Side-chain edits to a nanobody against a DUF4325 domain-containing protein

The surface that the binder covers is mostly helical, with a few adjoining loop residues. It belongs to a DUF4325 domain-containing protein from Candidatus Peregrinibacteria, and the sequence used here may be one domain of that protein. The binder is a nanobody (VHH). All structures and binding changes described are computational predictions, not observations.

Target sequence: MILLMRNFGEKLDSRPAGREAWLAMQPRLREISPEEKMTLDFDGVLLLTPSFADEFVTRLLTEYPQRVILKSTNRNVTVQKTLEFLRETWERKPDMQ

Starting binder sequence: QVQLQESGGGLVQAGGSLRLSCAASGHIFIGDAWGWFRQAPGKEREFVGAIFSIGGSTSYADSVKDRFTISRDNAKNTVYLEMNNLKPEDTAVYYCAAFGIDPDSPDLGELDVYWGQGTQVTVSS

A model of the two together, with the target as the first chain:
């Protein structure tokens, strides 16, 4: 499954927005195959903050261990810095492309 | 220039408590997240805990869960780390970090990460 993060907006900059994105994904997440990986593609995201990413990305990593791939993480400096900061908080590091 | 200042470190006996503080200088607006990290001699820096946004959601490393508590005081632009039931393994230099926005720029693309200088915590057996 490939998820374009820009579908939640170009500016992913608050915890409430992260919670809305999380809730919107729940029907799709319940239907994924047990071994299926999820790719989060950050292409087209202009702003990502730690609060949004913690509400969505951190939670996804926790609930679906070893099934999350982060892609296009170095196309925007705010996305890159936010994900590099949060990566320090994660016990298991996801694949980042 | 130093933008974050830790305080409250020191020597404490095992089982004791300490409270660390980290204050941002008044010209930096910390609008998203604070983090605490630590580095013991001869080890890599490790995550301790974080507190996110105004809602105050927190996350902790498993090694400190239920013993350490992060809180923030937005009026003082300060984050705290309350450390209880300290163990010799908690001995490290503790660093705070924060994601902030320059208040002189309306452009959210100027989000940056600020680090403190560190404060030593030593837990004796």
């Amino acid at each position: 499954m490939i998820l374009l993060m820009r579908n939640f907006g170009e500016k992913l900059d608050s915890r409430p927005a992260g919670r809305e994105a999380w809730l919107a994904m729940q029907p799709r997440l319940r239907e994924i195959s047990p071994e299926e990986k999820m790719t989060l593609d950050f292409d087209g995201v202009l702003l990502l903050t730690p609060s949004f990413a913690d509400e969505f990305v951190t939670r996804l990593l926790t609930e679906y261990p070893q099934r999350v791939i982060l892609k296009s993480t170095n196309r925007n400096v705010t996305v890159q810095k936010t994900l590099e900061f949060l990566r320090e908080t994660w016990e298991r590091k996801p694949d980042m492309q | 220039q130093v933008q974050l200042q830790e305080s409250g470190g020191g020597l404490v006996q095992a089982g004791g408590s300490l409270r660390l503080s980290c204050a941002a200088s008044g010209h930096i607006f910390i609008g998203d997240a604070w983090g605490w990290f630590r580095q013991a001699p001869g080890k890599e820096r490790e995550f301790v805990g974080a507190i996110f946004s105004i809602g105050g959601s927190t996350s902790y490393a498993d090694s400190v869960k239920d013993r350490f508590t992060i809180s923030r005081d937005n009026a003082k632009n300060t984050v705290y780390l309350e450390m209880n039931n300290l163990k010799p393994e908690d001995t490290a230099v503790y660093y705070c970090a924060a994601f902030g926005i320059d208040p002189d720029s309306p452009d959210l693309g100027e989000l940056d990460v600020y680090w403190g200088q560190g404060t030593q915590v030593t837990v004796s057996s």

Residues are numbered sequentially along each chain, not by an antibody scheme. Each round edits the parent sequence, meaning the best binder so far, and is compared with it. The starting binder has no reliably modelled position on the target.

Round 1 makes two CDR2 edits, F52->E and S57->R, and with both in place, predicted binding falls. They replace an aromatic ring and a small hydroxyl side chain with charged groups. Neither version docks convincingly, so contacts cannot explain the decline, and the edits are dropped.

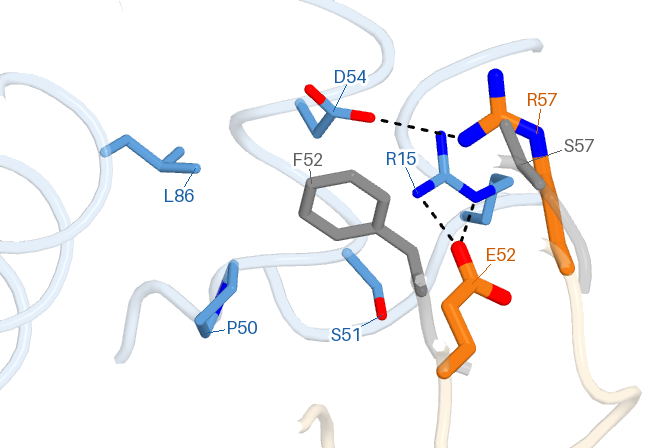
F52->E and S57->R near target R15, P50, S51, D54 and L86, with old side chains gray, new ones orange and target residues blue. In every panel, a dashed line is a polar contact in that particular model; a bond that most other predictions lack is treated as absent in the text.

In round 2, predicted binding under L108->V is preserved. The edit shortens a hydrophobic CDR3 side chain, and the binder's placement remains uncertain. The parent sequence is unchanged.

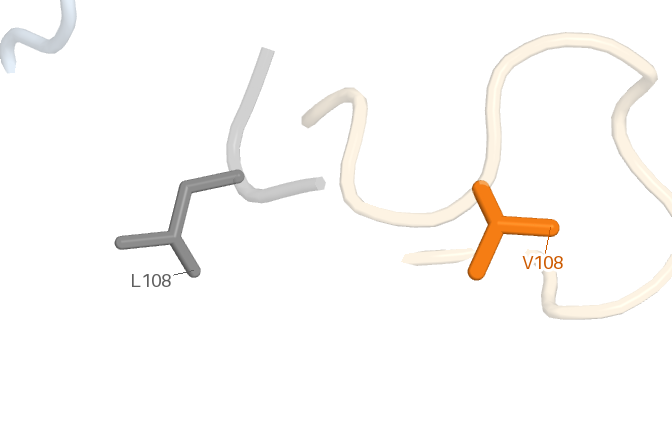
L108->V, with the old binder laid onto the new pose and no target residue close enough to draw.

After G109->Y in round 3, the binder is expected to bind as before. Replacing a flexible CDR3 glycine with a large aromatic residue does not settle the binder on the target, and the edit is not kept.

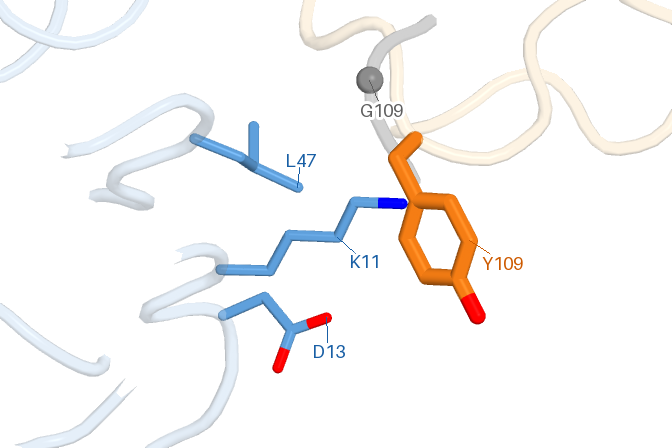
G109->Y near target K11, D13 and L47, with the old binder laid onto the new pose.

Round 4 pairs A33->G with G35->P in CDR1, and with these in place, modelled binding falls. Glycine loosens a backbone and proline restricts it, so either could disturb the local fold, but there is no dependable complex in which to check this. Both are discarded.

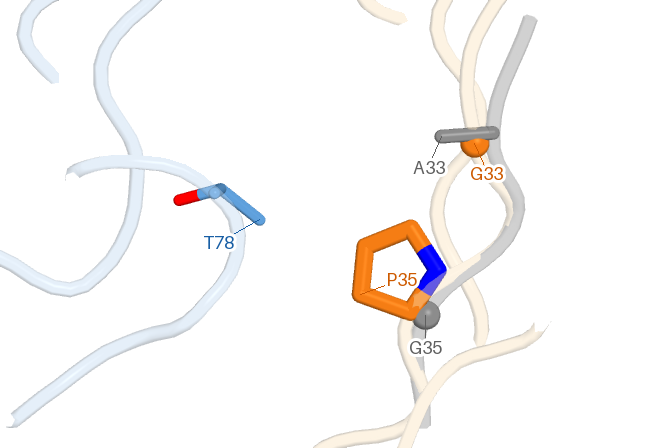
A33->G and G35->P near target T78, with the old binder laid onto the new pose.

In round 5, predicted binding under I101->R and L111->Y, both in CDR3, is greatly improved. The binder now adopts a defined pose, in which its Y111 rests against target T78 while its R101 makes no lasting contact. A broad ring may offer more packing surface than leucine, although this round cannot separate the two edits. Both enter the parent sequence.

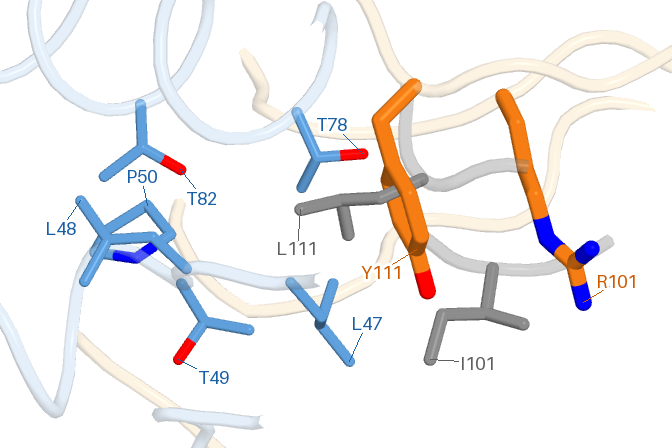
L111->Y and I101->R with target L47, L48, T49, P50, T78 and T82.

After S53->R in round 6, the binder is predicted to bind more loosely. The CDR2 serine only grazes target S51, and the arginine does no more. The contacts do not explain the loss, though a long, charged side chain may be hard to accommodate here. Serine stays.

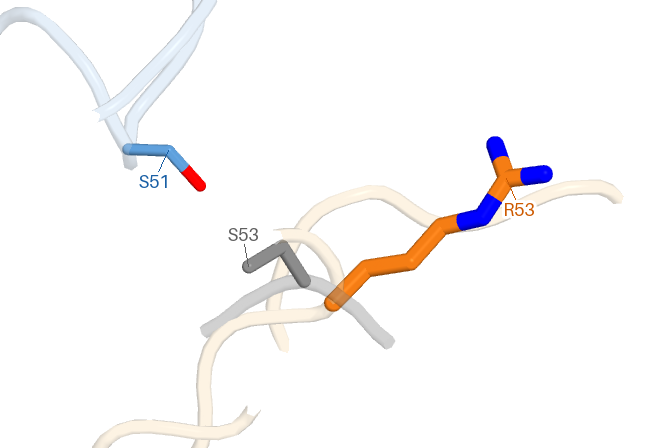
S53->R beside target S51.

With F52->K and Y111->E in place in round 7, predicted binding falls sharply. In the parent sequence, binder F52 lies against target P50, D54 and L86, and binder Y111 against target T78. The variant has no reliable pose. Charged side chains probably substitute poorly for these rings, but the share of each edit is unknown. Neither is kept.

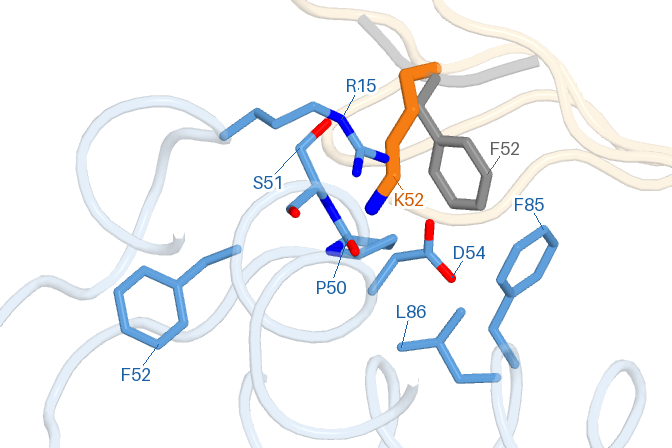
F52->K near target R15, P50, S51, D54, F85 and L86, with the variant laid onto the earlier design's pose.

In round 8, computed binding under V113->L is preserved. The CDR3 valine touches target F85, and the longer leucine also reaches target K81. Elsewhere, binder D32 gains a backbone hydrogen bond with target S51, and the binder's framework residues F37 and F47 meet target F85 and E88, respectively. These added contacts bring no clear benefit, and valine is retained.

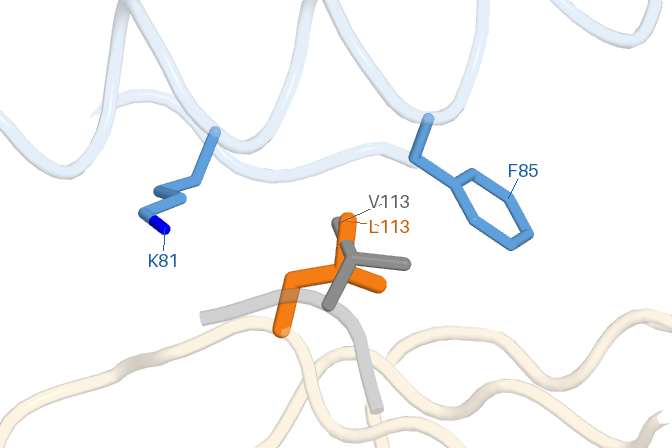
V113->L with target K81 and F85.

After D112->E in round 9, the binder is expected to bind as before. Either acidic side chain at this CDR3 position lies against target K81 and forms a salt bridge with it. The extra length appears tolerated in this parent sequence, but the edit is not adopted.

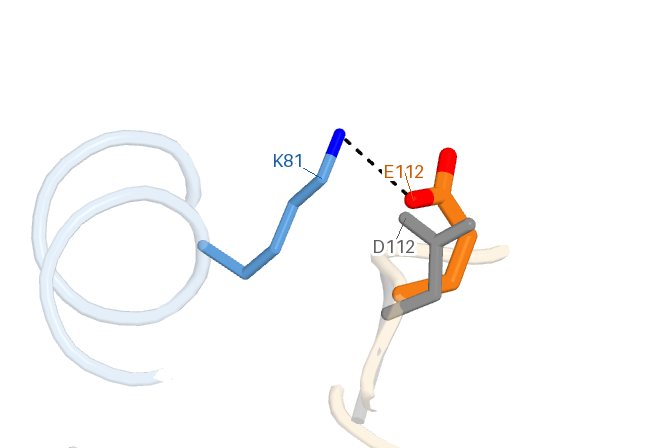
D112->E beside target K81.

With F52->L alone in place in round 10, modelled binding falls steeply. The packing against target P50, D54 and L86 gives way to an uncertain placement of the whole binder. Since leucine is also hydrophobic, the site probably depends on the size and flat shape of the phenyl ring. Binder F52 stays.

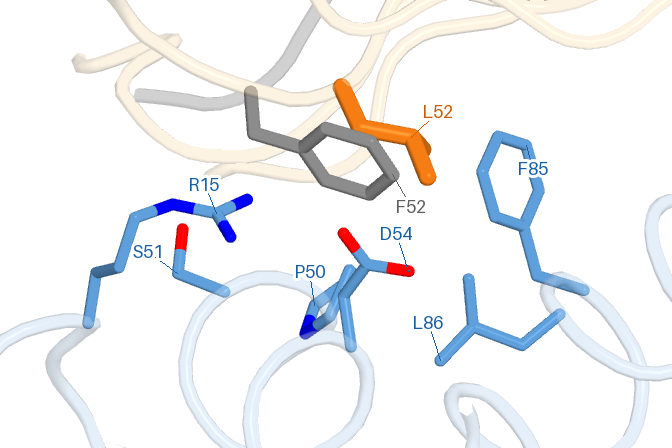
F52->L with target R15, P50, S51, D54, F85 and L86.

In round 11, predicted binding under D32->N and E110->Q is severely impaired. Binder D32, in CDR1, sits against target T49, P50 and S51, hydrogen bonding to T49 and S51, including the S51 backbone. Binder E110, in CDR3, touches target V77. With both acids turned into amides, the defined pose is lost. A carboxylate accepts hydrogen bonds more strongly than an amide, which could matter at position 32, but neither edit is tested alone. Both are dropped.

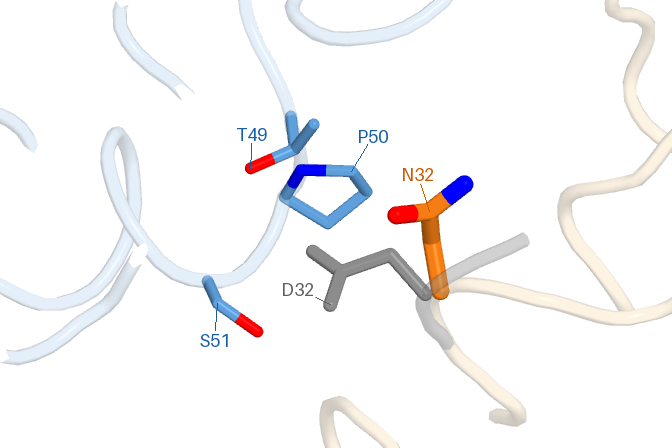
D32->N with target T49, P50 and S51.

After the CDR2 edits I54->D and S57->R in round 12, the binder is predicted to bind tighter. Previously, binder I54 has no stable partner and binder S57 hydrogen bonds to target R15. Now binder D54 lies against R15 and makes a backbone hydrogen bond with it, while binder R57 forms a salt bridge with the target's own D54. Binder F37, F47 and Y111 gain contact with target F85, E88 and T49, respectively, and binder V113 leaves F85.

Better charge matching is a plausible cause, and both edits are carried forward. S57->R also appears in the unfavorable pair of round 1, where the removal of binder F52 may have masked any benefit.

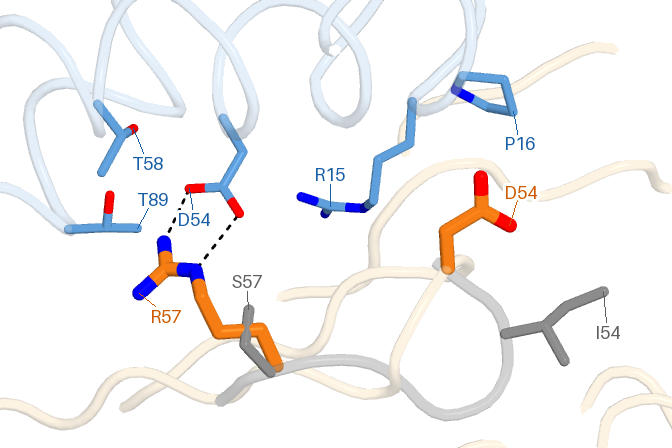
I54->D and S57->R near target R15, P16, D54, T58 and T89, with the old binder laid onto the new pose.

Round 13 repeats D112->E on the new parent sequence, and with it in place, predicted binding falls. The salt bridge to target K81 persists, so the contacts do not account for the difference from round 9. An edit that is neutral in one background can be costly in another. Aspartate is retained.

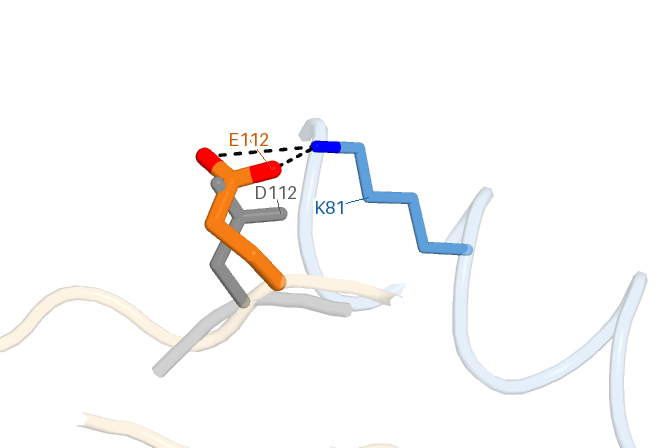
D112->E with target K81.

In round 14, modelled binding under the reversions D54->I and R101->I is preserved. Binder I54 keeps the backbone hydrogen bond with target R15, and binder position 101 still lacks a steady partner. This suggests that L111->Y and S57->R supply most of the gains in rounds 5 and 12, unless the two reversions offset each other. The parent sequence keeps D54 and R101.

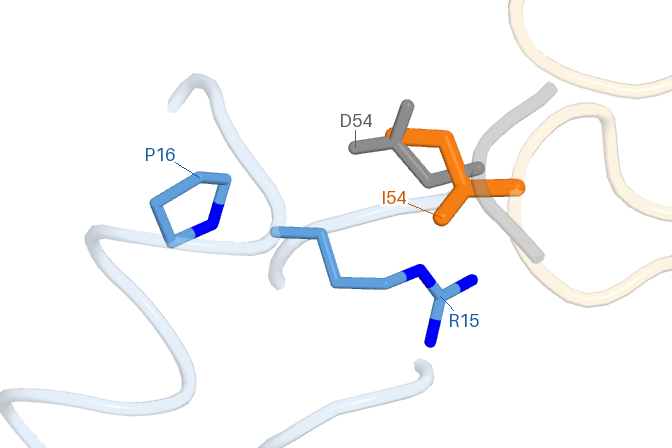
D54->I with target R15 and P16.

After S53->I in round 15, the binder is expected to bind more loosely. In this parent sequence, binder S53 hydrogen bonds to target S51. Isoleucine has no hydroxyl and makes no lasting contact, although binder D32 gains a hydrogen bond to target T49. Together with round 6, the result suggests that position 53 suits a small polar residue, and serine remains.

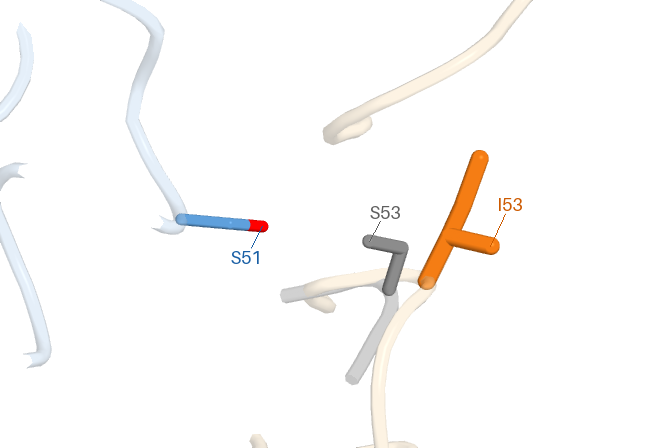
S53->I beside target S51.

With D32->Q and F52->T in place in round 16, computed binding falls sharply. The variant no longer docks reliably. It lacks both the carboxylate that hydrogen bonds to target S51 and the ring that covers target P50, D54 and L86. Round 10 suggests that losing the ring could be enough, so the cost of glutamine is unresolved. Both edits are discarded.

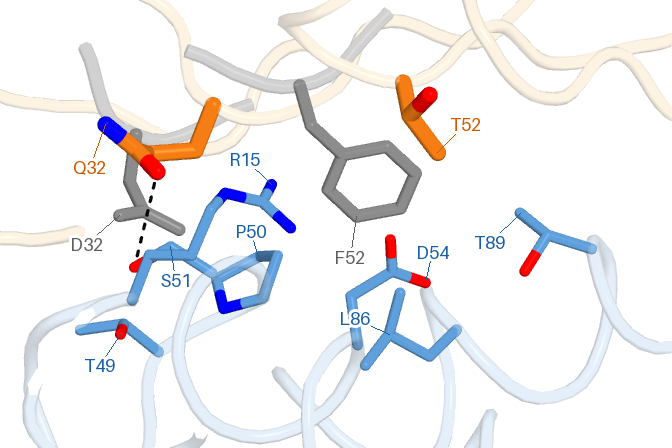
D32->Q and F52->T with target R15, T49, P50, S51, D54, L86 and T89.

In round 17, predicted binding under Y111->F is improved. The tyrosine lies against target L47 and T49, whereas phenylalanine keeps these contacts and also reaches target P50 and T78. The tyrosine hydroxyl has no modelled hydrogen bond to the target, so removing it may let the ring settle closer without burying an unpaired polar group. F111 joins the parent sequence.

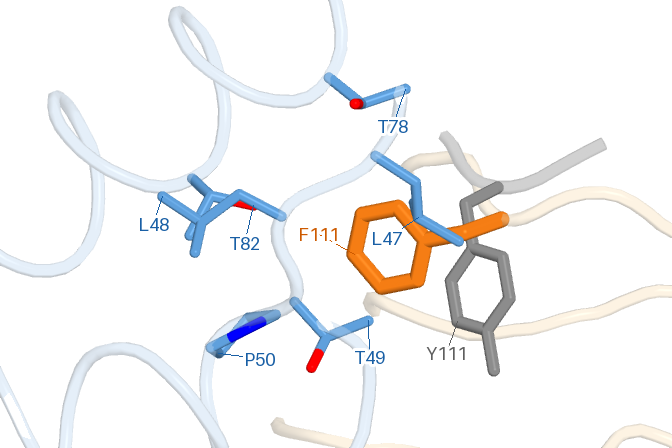
Y111->F with target L47, L48, T49, P50, T78 and T82.

After A33->L in round 18, the binder is predicted to bind tighter. The CDR1 alanine touches target P50 and F85, and leucine extends to target L86 as well, probably filling this hydrophobic patch more fully. Nearby packing shifts: binder F37, F52 and F99 gain target E88, S51 and T49, respectively, while binder A50 and F52 lose target F85 and binder F111 loses target P50. The edit is kept.

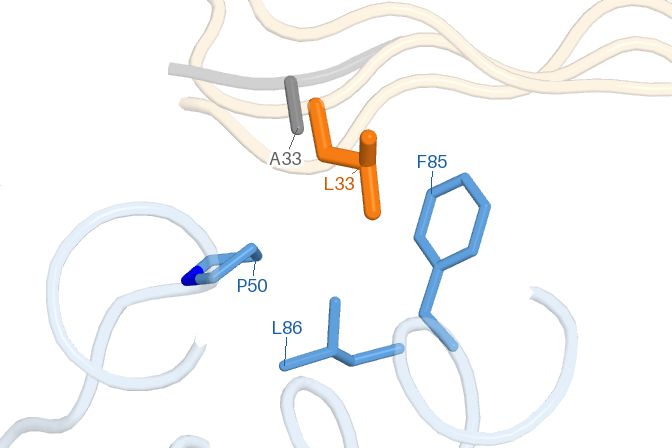
A33->L with target P50, F85 and L86.

The best design overall is the product of round 18, which carries A33->L, I54->D, S57->R, I101->R and L111->F relative to the start. It is predicted to bind far better than the starting binder, and its interface is modelled with confidence.

Final binder sequence: QVQLQESGGGLVQAGGSLRLSCAASGHIFIGDLWGWFRQAPGKEREFVGAIFSDGGRTSYADSVKDRFTISRDNAKNTVYLEMNNLKPEDTAVYYCAAFGRDPDSPDLGEFDVYWGQGTQVTVSS

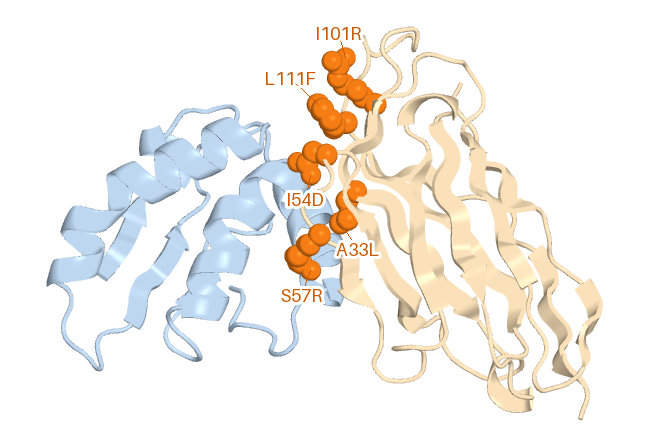
The whole final complex, with the target pale blue, the binder pale orange and side chains that differ from the start as orange spheres.

The predictions favor a binder that covers target P50, F85 and L86 with well-fitted hydrophobic side chains, notably phenylalanine at binder position 52 and leucine at 33. Phenylalanine at binder position 111, against target L47 and T49, is preferred to tyrosine. Binder F99 and the framework residues F37 and F47 extend the packing toward target T82, E88 and T89, although no edit tests them.

Around this core, the predictions favor matched polar groups: aspartate at binder position 32 and a small serine at 53 near target S51, arginine at 57 opposite target D54, and aspartate at 112 opposite target K81. Binder D54 forms a salt bridge with target R15 in the final model, but that position appears tolerant, as do 101 and 113. The changes predicted to be worth avoiding are removing the ring at 52, placing a bulky residue at 53 and lengthening the acid at 112. On the weaker evidence of paired edits, the same holds for amides at 32 or 110, glutamate at 111, and glycine at 33 combined with proline at 35.